The target is a CBS domain-containing protein from Planctomycetota.

Target sequence: MYETKAIMSRDVVHVHPETPIGQVLELLIENDITGVPVVESDGELVGIVTEKDMIGLLVGQETPSGTARDYMTEEVLSFDENDDIIAVCECLTKNHLRRVPILSDGRLVGIISRRDLIKYIMEPIDR

Starting minibinder sequence: MTEEEIIKKIMEKYGITEESVIMLIRLFDPAMKYGGDTKPYFEEIEEKYPELIELLKQYIALQ

The predicted pose of the binder on its target:
């Protein structure tokens, strides 16, 4: 049995709803990622800001204004740390996603990517 | 090679189950890139497991 918490990456780049959107853009570029989770001060996942959400800023047609809350998508596909990794795999492939946030009681505790899953299959921790 | 022969070869070479190979097939996308650049998303995996990636590409080509 494979639990999500055994595979997930725990060092997750994130922002807060009040984070200025220019800083969010810098994080996406600096970390070479396509989306960043938005968390409240208590760690609750409340959204995600993706490149799609910021298309005008990325192409230079808009001056950065506002915060992560203004650009984020609140309906985030995510999983609990105790969920079965098969469900994560199905979600990633059905929705054409690179990675998904992992939660504990609604709080962001990790992230799983397609690469994380492949590495685990090839070199499982409990082998 | 047939699809079944590719799966068996991966299973034998890496000592993993058929279920695991099916998961690898579903997770691998040769067109996927890092956000915002041209670097292949699975480049690190290919560097470590080049024959695996070759076999997965062969399987996908049969689809």
């Amino acid at each position: 049995m494979y639990e999500t918490k055994a595979i997930m990456s725990r060092d997750v780049v994130h922002v807060h709803p009040e984070t200025p959107i220019g800083q969010v853009l810098e994080l996406l570029i600096e970390n070479d990622i396509t989306g960043v989770p938005v968390v409240e001060s208590d760690g609750e996942l409340v959204g995600i800001v993706t490149e799609k959400d910021m298309i005008g800023l990325l192409v230079g047609q808009e001056t950065p204004s506002g915060t992560a809350r203004d650009y984020m998508t609140e309906e985030v596909l995510s999983f609990d740390e105790n969920d079965d990794i098969i469900a994560v795999c199905e979600c990633l492939t059905k929705n054409h996603l690179r990675r998904v946030p992992i939660l504990s009681d609604g709080r962001l505790v990790g992230i799983i990517s397609r690469r994380d899953l492949i590495k685990y299959i090839m070199e499982p921790i409990d082998r | 090679m047939t699809e079944e022969e590719i799966i068996k070869k991966i299973m034998e070479k890496y000592g993993i189950t058929e279920e695991s190979v099916i998961m690898l097939i579903r997770l691998f996308d040769p067109a996927m890139k890092y956000g915002g650049d041209t670097k292949p998303y699975f480049e690190e995996i290919e560097e470590k497991y080049p024959e695996l990636i070759e076999l997965l590409k062969q399987y996908i080509a049969l689809q």

All structures and outcomes here are computed predictions, with no binding measurements behind them.

The first step makes three changes to the starting binder: Y14→W, S20→N and E44→H. In this parent, Y14 rests on target M122, S20 grazes target I121, and E44 forms a salt bridge with target K119. Predicted affinity is about the same, and the parent is kept. The binder shifts, placing W14 against target I125 and N20 against I121, while H44 has no stable partner. The salt bridge may be dispensable, or new contacts may offset its loss.

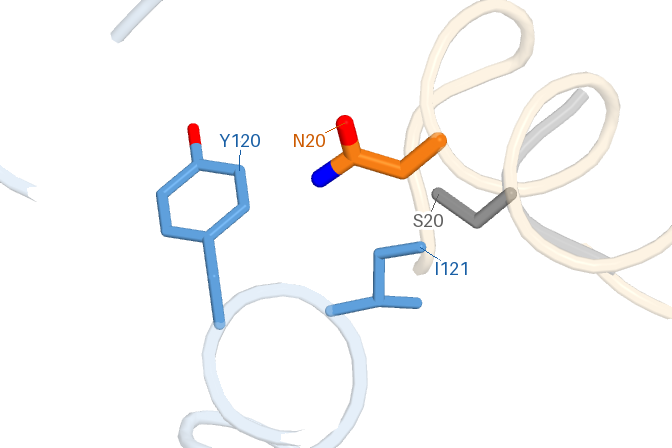
Binder S20→N beside target Y120 and I121, with the old side chain gray, the new one orange and target residues blue. Dashes in these pictures mark polar contacts in a single prediction; some don't hold up in repeat predictions, and the text doesn't count them.

The next step is Y41→I in binder helix 3, where the tyrosine lies against target R98 and R115 and forms hydrogen bonds with both. The variant ranks worse and is dropped. I41 touches only R115, so the lost hydrogen bonds and R98 contact probably account for the decline.

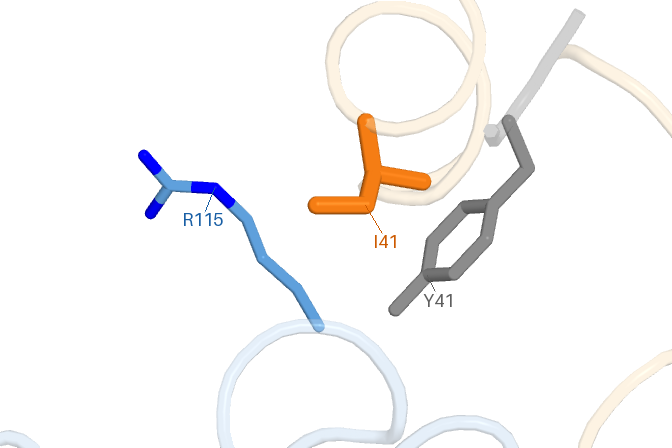
Binder Y41→I near target R115, with the old binder laid onto the new pose.

Step 3 combines Y14→L, F42→Q and E44→Y. Binder Y14 contacts target M122, F42 in helix 3 sits against target R114, R115 and I118, and E44 pairs with target K119. This is a far poorer predicted binder, and the parent stays. No reliable pose emerges, so new contacts cannot be assigned. Replacing a well-packed aromatic ring with polar glutamine is a plausible cause, but its effect is not isolated.

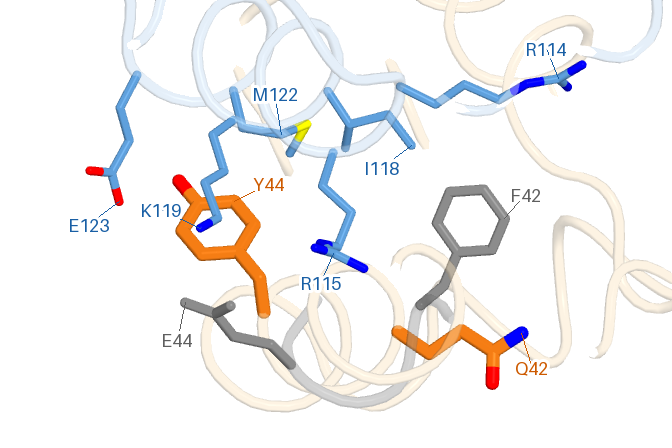
Binder E44→Y and F42→Q laid onto the earlier pose, with target R114, R115, I118, K119, M122 and E123.

Step 4 makes R26→I in binder helix 2, where the arginine only brushes target E90, T93 and R114. Predicted affinity is much higher, and the variant becomes the parent. I26 packs against target C89 and E90, with a backbone hydrogen bond to T93. The pose shifts: binder Y14 moves from target M122 to I125, binder I16 gains target P124 and I125, and binder L24 leaves target I118 and M122. A compact nonpolar side chain may let helix 2 settle better in this background.

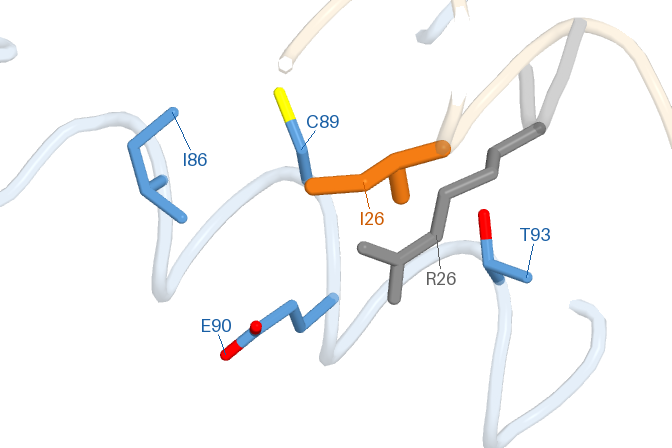
Binder R26→I among target I86, C89, E90 and T93.

Step 5 brings together Y14→F, P30→D and Y41→I. In the parent these binder positions touch target I125, T93, and the R115 and I118 pair, respectively. The design ranks better, and all three changes are carried forward. F14 and I41 keep the same partners, while D30 retains T93 and adds a salt bridge to target R114. That charge pairing, perhaps with the removal of proline from helix 2, is a likely contributor, though none of the changes is tested alone here. Y41 had already lost its hydrogen bonds in the shifted pose, which may explain why isoleucine is now acceptable.

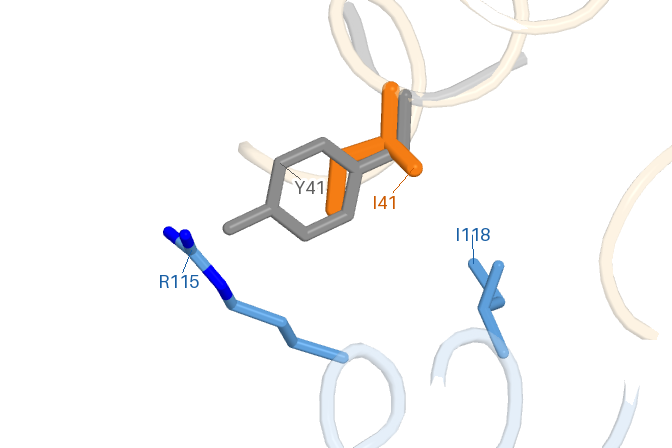
Binder Y41→I beside target R115 and I118.

Step 6, E3→Q, alters a residue in binder helix 1 that has no lasting contact with the target. The ranking is essentially unchanged, and the parent is retained. Q3 also stays off the interface, consistent with this charge mattering little.

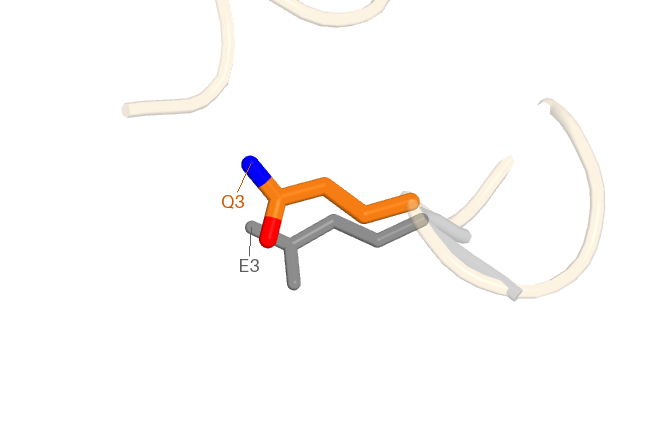
Binder E3→Q, with no target residue near enough to draw.

Step 7 tries I16→F, M23→F and I41→Q. Binder I16, in a loop, touches target P124 and I125; M23 in helix 2 lies among target I85, I86, C89 and I121; and I41 meets target R115 and I118. Predicted affinity is much lower, so none is kept. F16 moves to target I121, M122 and I125, and Q41 keeps its partners while adding a hydrogen bond to the R115 backbone. F23 trades target I85 and I86 for the more polar E90 and T93. A rigid ring may fit this hydrophobic patch less well than flexible methionine, although the other changes could share the cost.

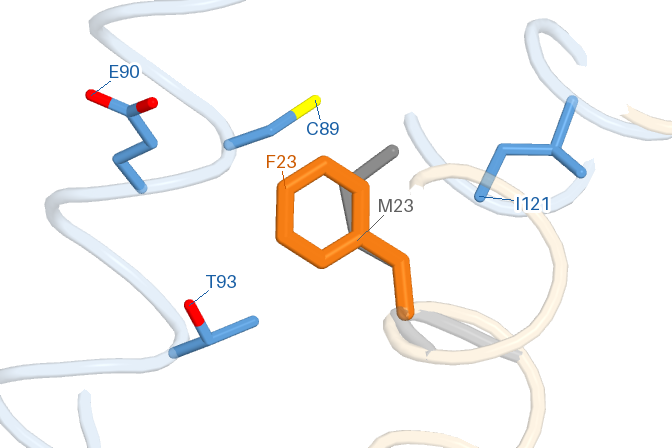
Binder M23→F with target C89, E90, T93 and I121, the old binder laid onto the new pose.

In step 8 the changes are F14→Y, I26→R and E44→K. Binder F14 rests on target I125, I26 on target C89 and T93, and E44 now has no regular partner. The variant ranks level with the parent, which stays. Y14 keeps I125, K44 remains free, and R26 touches C89 and forms a salt bridge with target E90. Binder D30 and D37 also gain polar contacts with target H96 and R114, respectively. Arginine can evidently be accommodated at position 26 in this setting, so the earlier benefit of isoleucine probably depends on the pose and surrounding sequence.

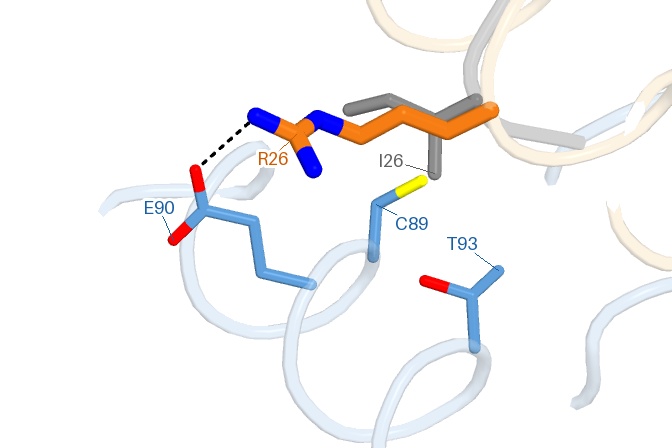
Binder I26→R next to target C89, E90 and T93.

Step 9 introduces L27→M, F42→V and Y49→V. Binder L27 in helix 2 contacts target C89, R114, L117 and I118, and F42 also touches I118. Binder Y49, in a loop, covers target M122 and I125 and hydrogen bonds to D126. The result is a far poorer predicted binder and is discarded. M27 keeps the same partners, but V42 loses its hold on the target and V49 reaches only I125. The salt bridge from binder D30 to R114 also disappears. The valines are probably too short to stand in for the two rings.

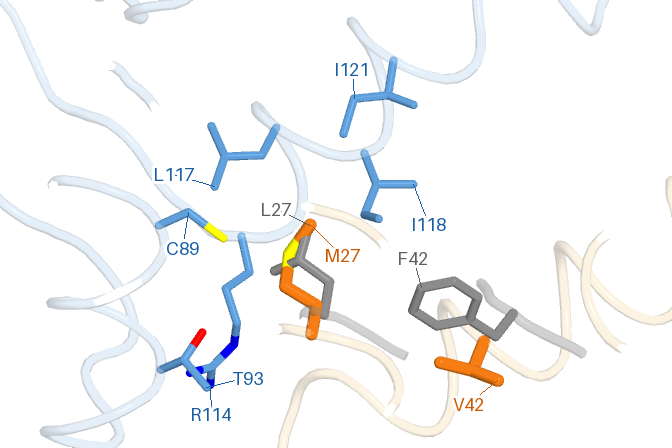
Binder L27→M and F42→V with target C89, T93, R114, L117, I118 and I121.

Step 10 is I7→V, at a position in binder helix 1 without a consistent target contact. Predicted affinity holds steady, and the change is not adopted. V7 likewise has no partner, so the missing methyl group seems unimportant to the interface.

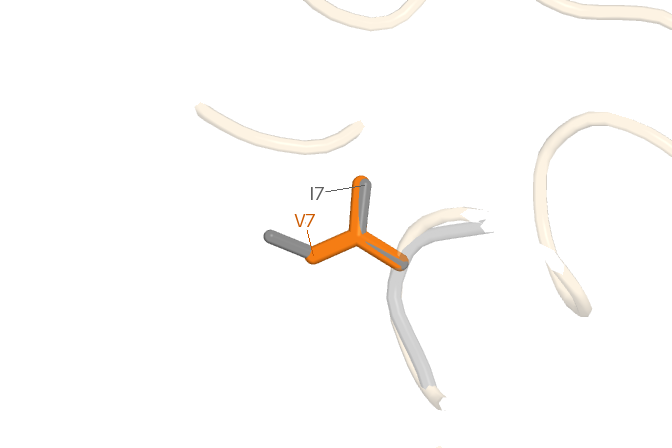
Binder I7→V, with no target residue within drawing distance.

Step 11 makes E19→S, F28→Y and E43→D. Binder E19 in helix 2 touches target M1 and I86 and hydrogen bonds to the backbone of M1 and Y2, but also lies near the target's negatively charged D84. Binder F28 and E43 have no stable target contacts. Predicted affinity is higher, and this design becomes the parent. S19 only skims target E3, I85 and I86, while Y28 and D43 stay off the interface. Relief of charge repulsion may outweigh the lost hydrogen bonds, though indirect effects of the other two changes remain possible.

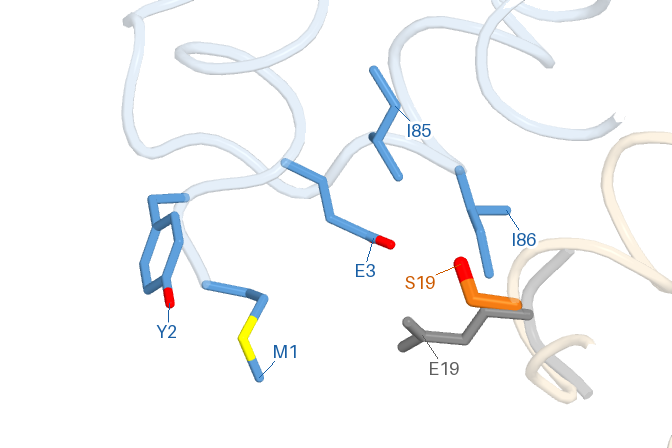
Binder E19→S near target M1, Y2, E3, I85 and I86.

Step 12 applies I16→T to the binder loop residue that lies on target P124 and I125. The two designs rank about equally, and I16 stays. T16 holds only I125, suggesting that the P124 contact contributes little.

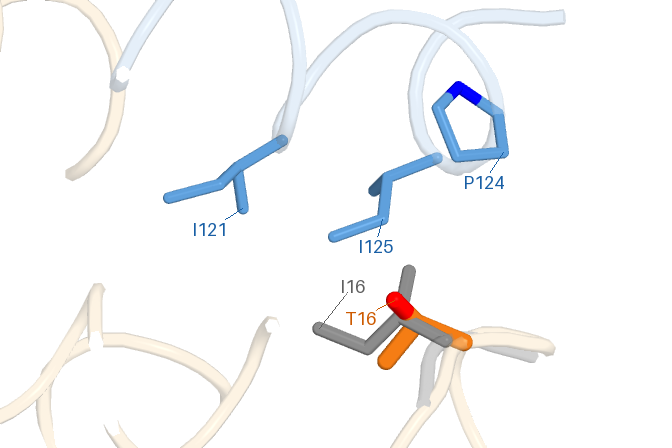
Binder I16→T beside target I121, P124 and I125.

Step 13, I41→N, replaces a binder side chain that touches target R115 and I118. There is no clear difference in predicted affinity, so the parent continues. N41 keeps only I118. In this pose, the position appears not to need a hydrophobic residue.

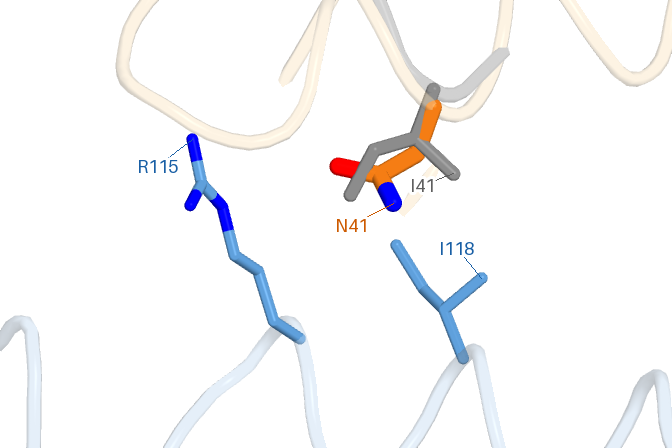
Binder I41→N with target R115 and I118.

Step 14 combines S20→F, L27→F and Y49→N. Binder S20 sits against target I121, L27 against target C89, R114 and L117, and Y49 against target M122 and I125, with hydrogen bonds to the I125 backbone and D126. The variant ranks far worse and is set aside. F20 spreads across target I86, Y120 and I121, F27 exchanges C89 for target I118, and N49 keeps only the bond to D126. Binder I22 and M23 lose target I86 and I85, respectively. Crowding along helix 2 and lost packing at position 49 could both contribute.

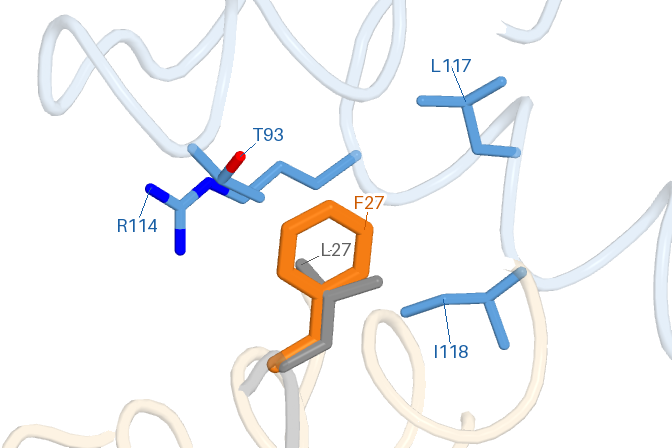
Binder L27→F with target T93, R114, L117 and I118, the old binder laid onto the new pose.

Step 15 makes Y49→F alone, removing the hydroxyl from the binder ring that covers target M122 and I125 and bonds to I125 and D126. It is a comparable predicted binder, and the parent is kept. F49 lies against all three target residues without either hydrogen bond. The ring therefore seems to matter more than the hydroxyl.

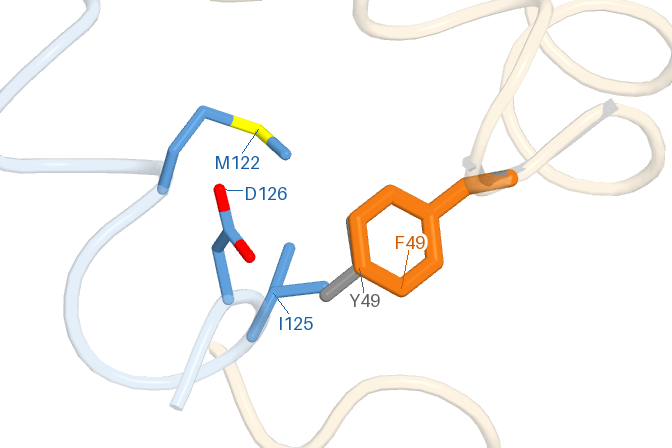
Binder Y49→F against target M122, I125 and D126.

Step 16 consists of F14→I, S20→L and Y49→V. Beforehand, binder F14 touches target I125, S20 touches target I121, and Y49 engages target M122, I125 and D126. Predicted affinity is much lower, and the changes are rejected. I14 contacts target P124 and I125, L20 reaches target Y2, Y120 and I121, and V49 again holds only I125. As in step 14, a larger residue at 20 accompanies loss of the ring at 49, so either or both may be responsible.

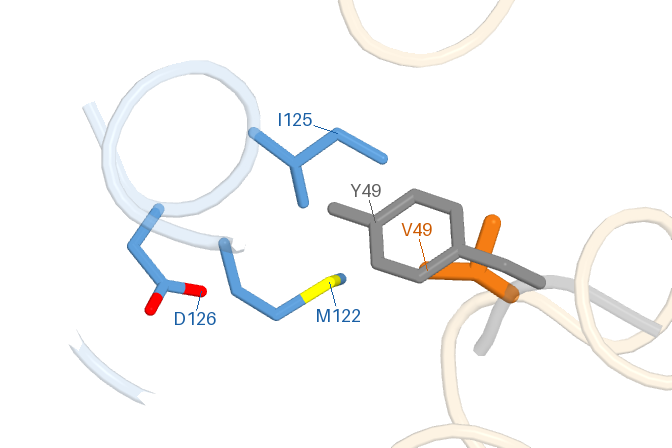
Binder Y49→V near target M122, I125 and D126.

Step 17 tests I16→M, I45→S and Y49→D. Binder I16 lies on target P124 and I125, I45 in helix 3 on target M122, and Y49 spans target M122, I125 and D126. The design ranks worse and is not carried forward. M16 touches target I121 and I125, but S45 and D49 hardly reach M122 and I125, respectively, and binder L52 also loses M122. Stripping the nonpolar cover from this target methionine is a likely cause.

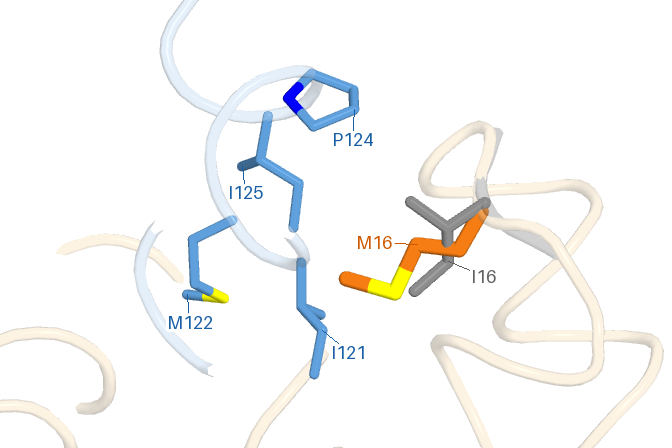
Binder I16→M among target I121, M122, P124 and I125.

Step 18 makes S19→A, L27→K and D30→P, all in binder helix 2. S19 lightly contacts target E3, I85 and I86, L27 sits against target C89, R114 and L117, and D30 touches target T93 and pairs with R114. This ranks far worse, leaving the parent in place. The pose is too uncertain for contacts to explain the result. Plausibly, lysine puts a positive charge into a largely nonpolar site beside R114, just as proline removes the neighboring negative charge.

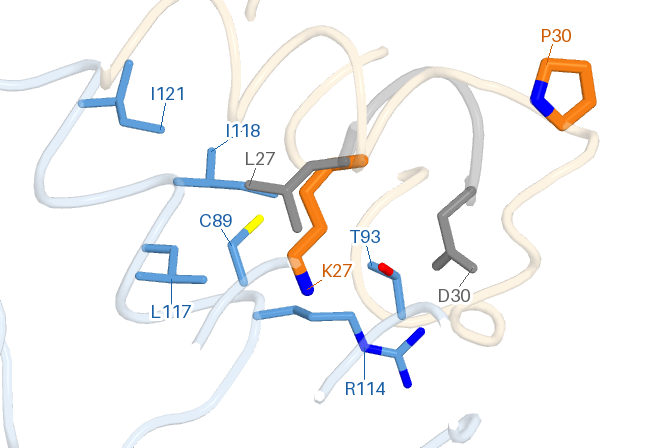
Binder L27→K and D30→P laid onto the earlier pose, with target C89, T93, R114, L117, I118 and I121.

The best design is the one from step 11, carrying Y14→F, E19→S, R26→I, F28→Y, P30→D, Y41→I and E43→D. It ranks far better than the start, and its interface is predicted with confidence.

Final binder sequence: MTEEEIIKKIMEKFGITESSVIMLIILYDDAMKYGGDTKPIFDEIEEKYPELIELLKQYIALQ

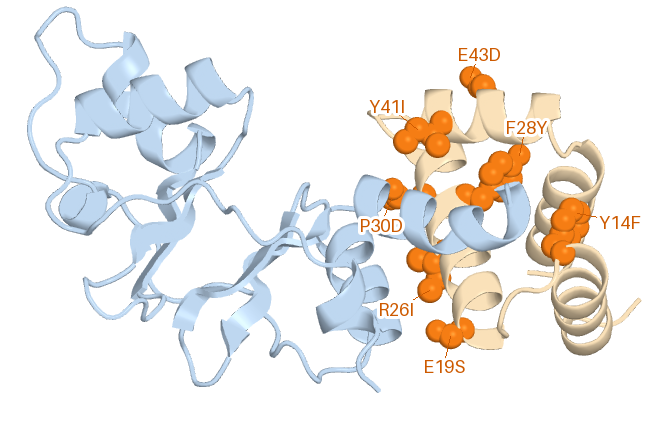
The whole final complex, with the target pale blue, the binder pale orange and side chains that differ from the start as orange spheres.

The predictions favor a binder that covers two mostly hydrophobic areas of the target. Binder helix 2 meets the first, around target I85, I86, C89, L117 and I121, with the medium-sized nonpolar residues I22, M23, I26 and L27. The second, around target I118, M122 and I125, takes binder F14, F42, I45, L52 and an aromatic ring at 49, either tyrosine or phenylalanine. At the edges, the favored designs place an acidic residue at binder position 30, opposite target R114, and a small neutral one at 19, where glutamate lay near target D84. Binder positions 3, 7, 16 and 41 each tolerate a modest change in the later pose, and arginine at 26 appears acceptable when it pairs with target E90.

The predictions disfavor bulky residues at binder position 20, aromatic rings at 23 and 27, a positive charge at 27, and small or polar replacements at 42, 45 and 49. These cautions, like the preferences at 19 and 30, are inferred from combined changes, so the share of each position remains uncertain.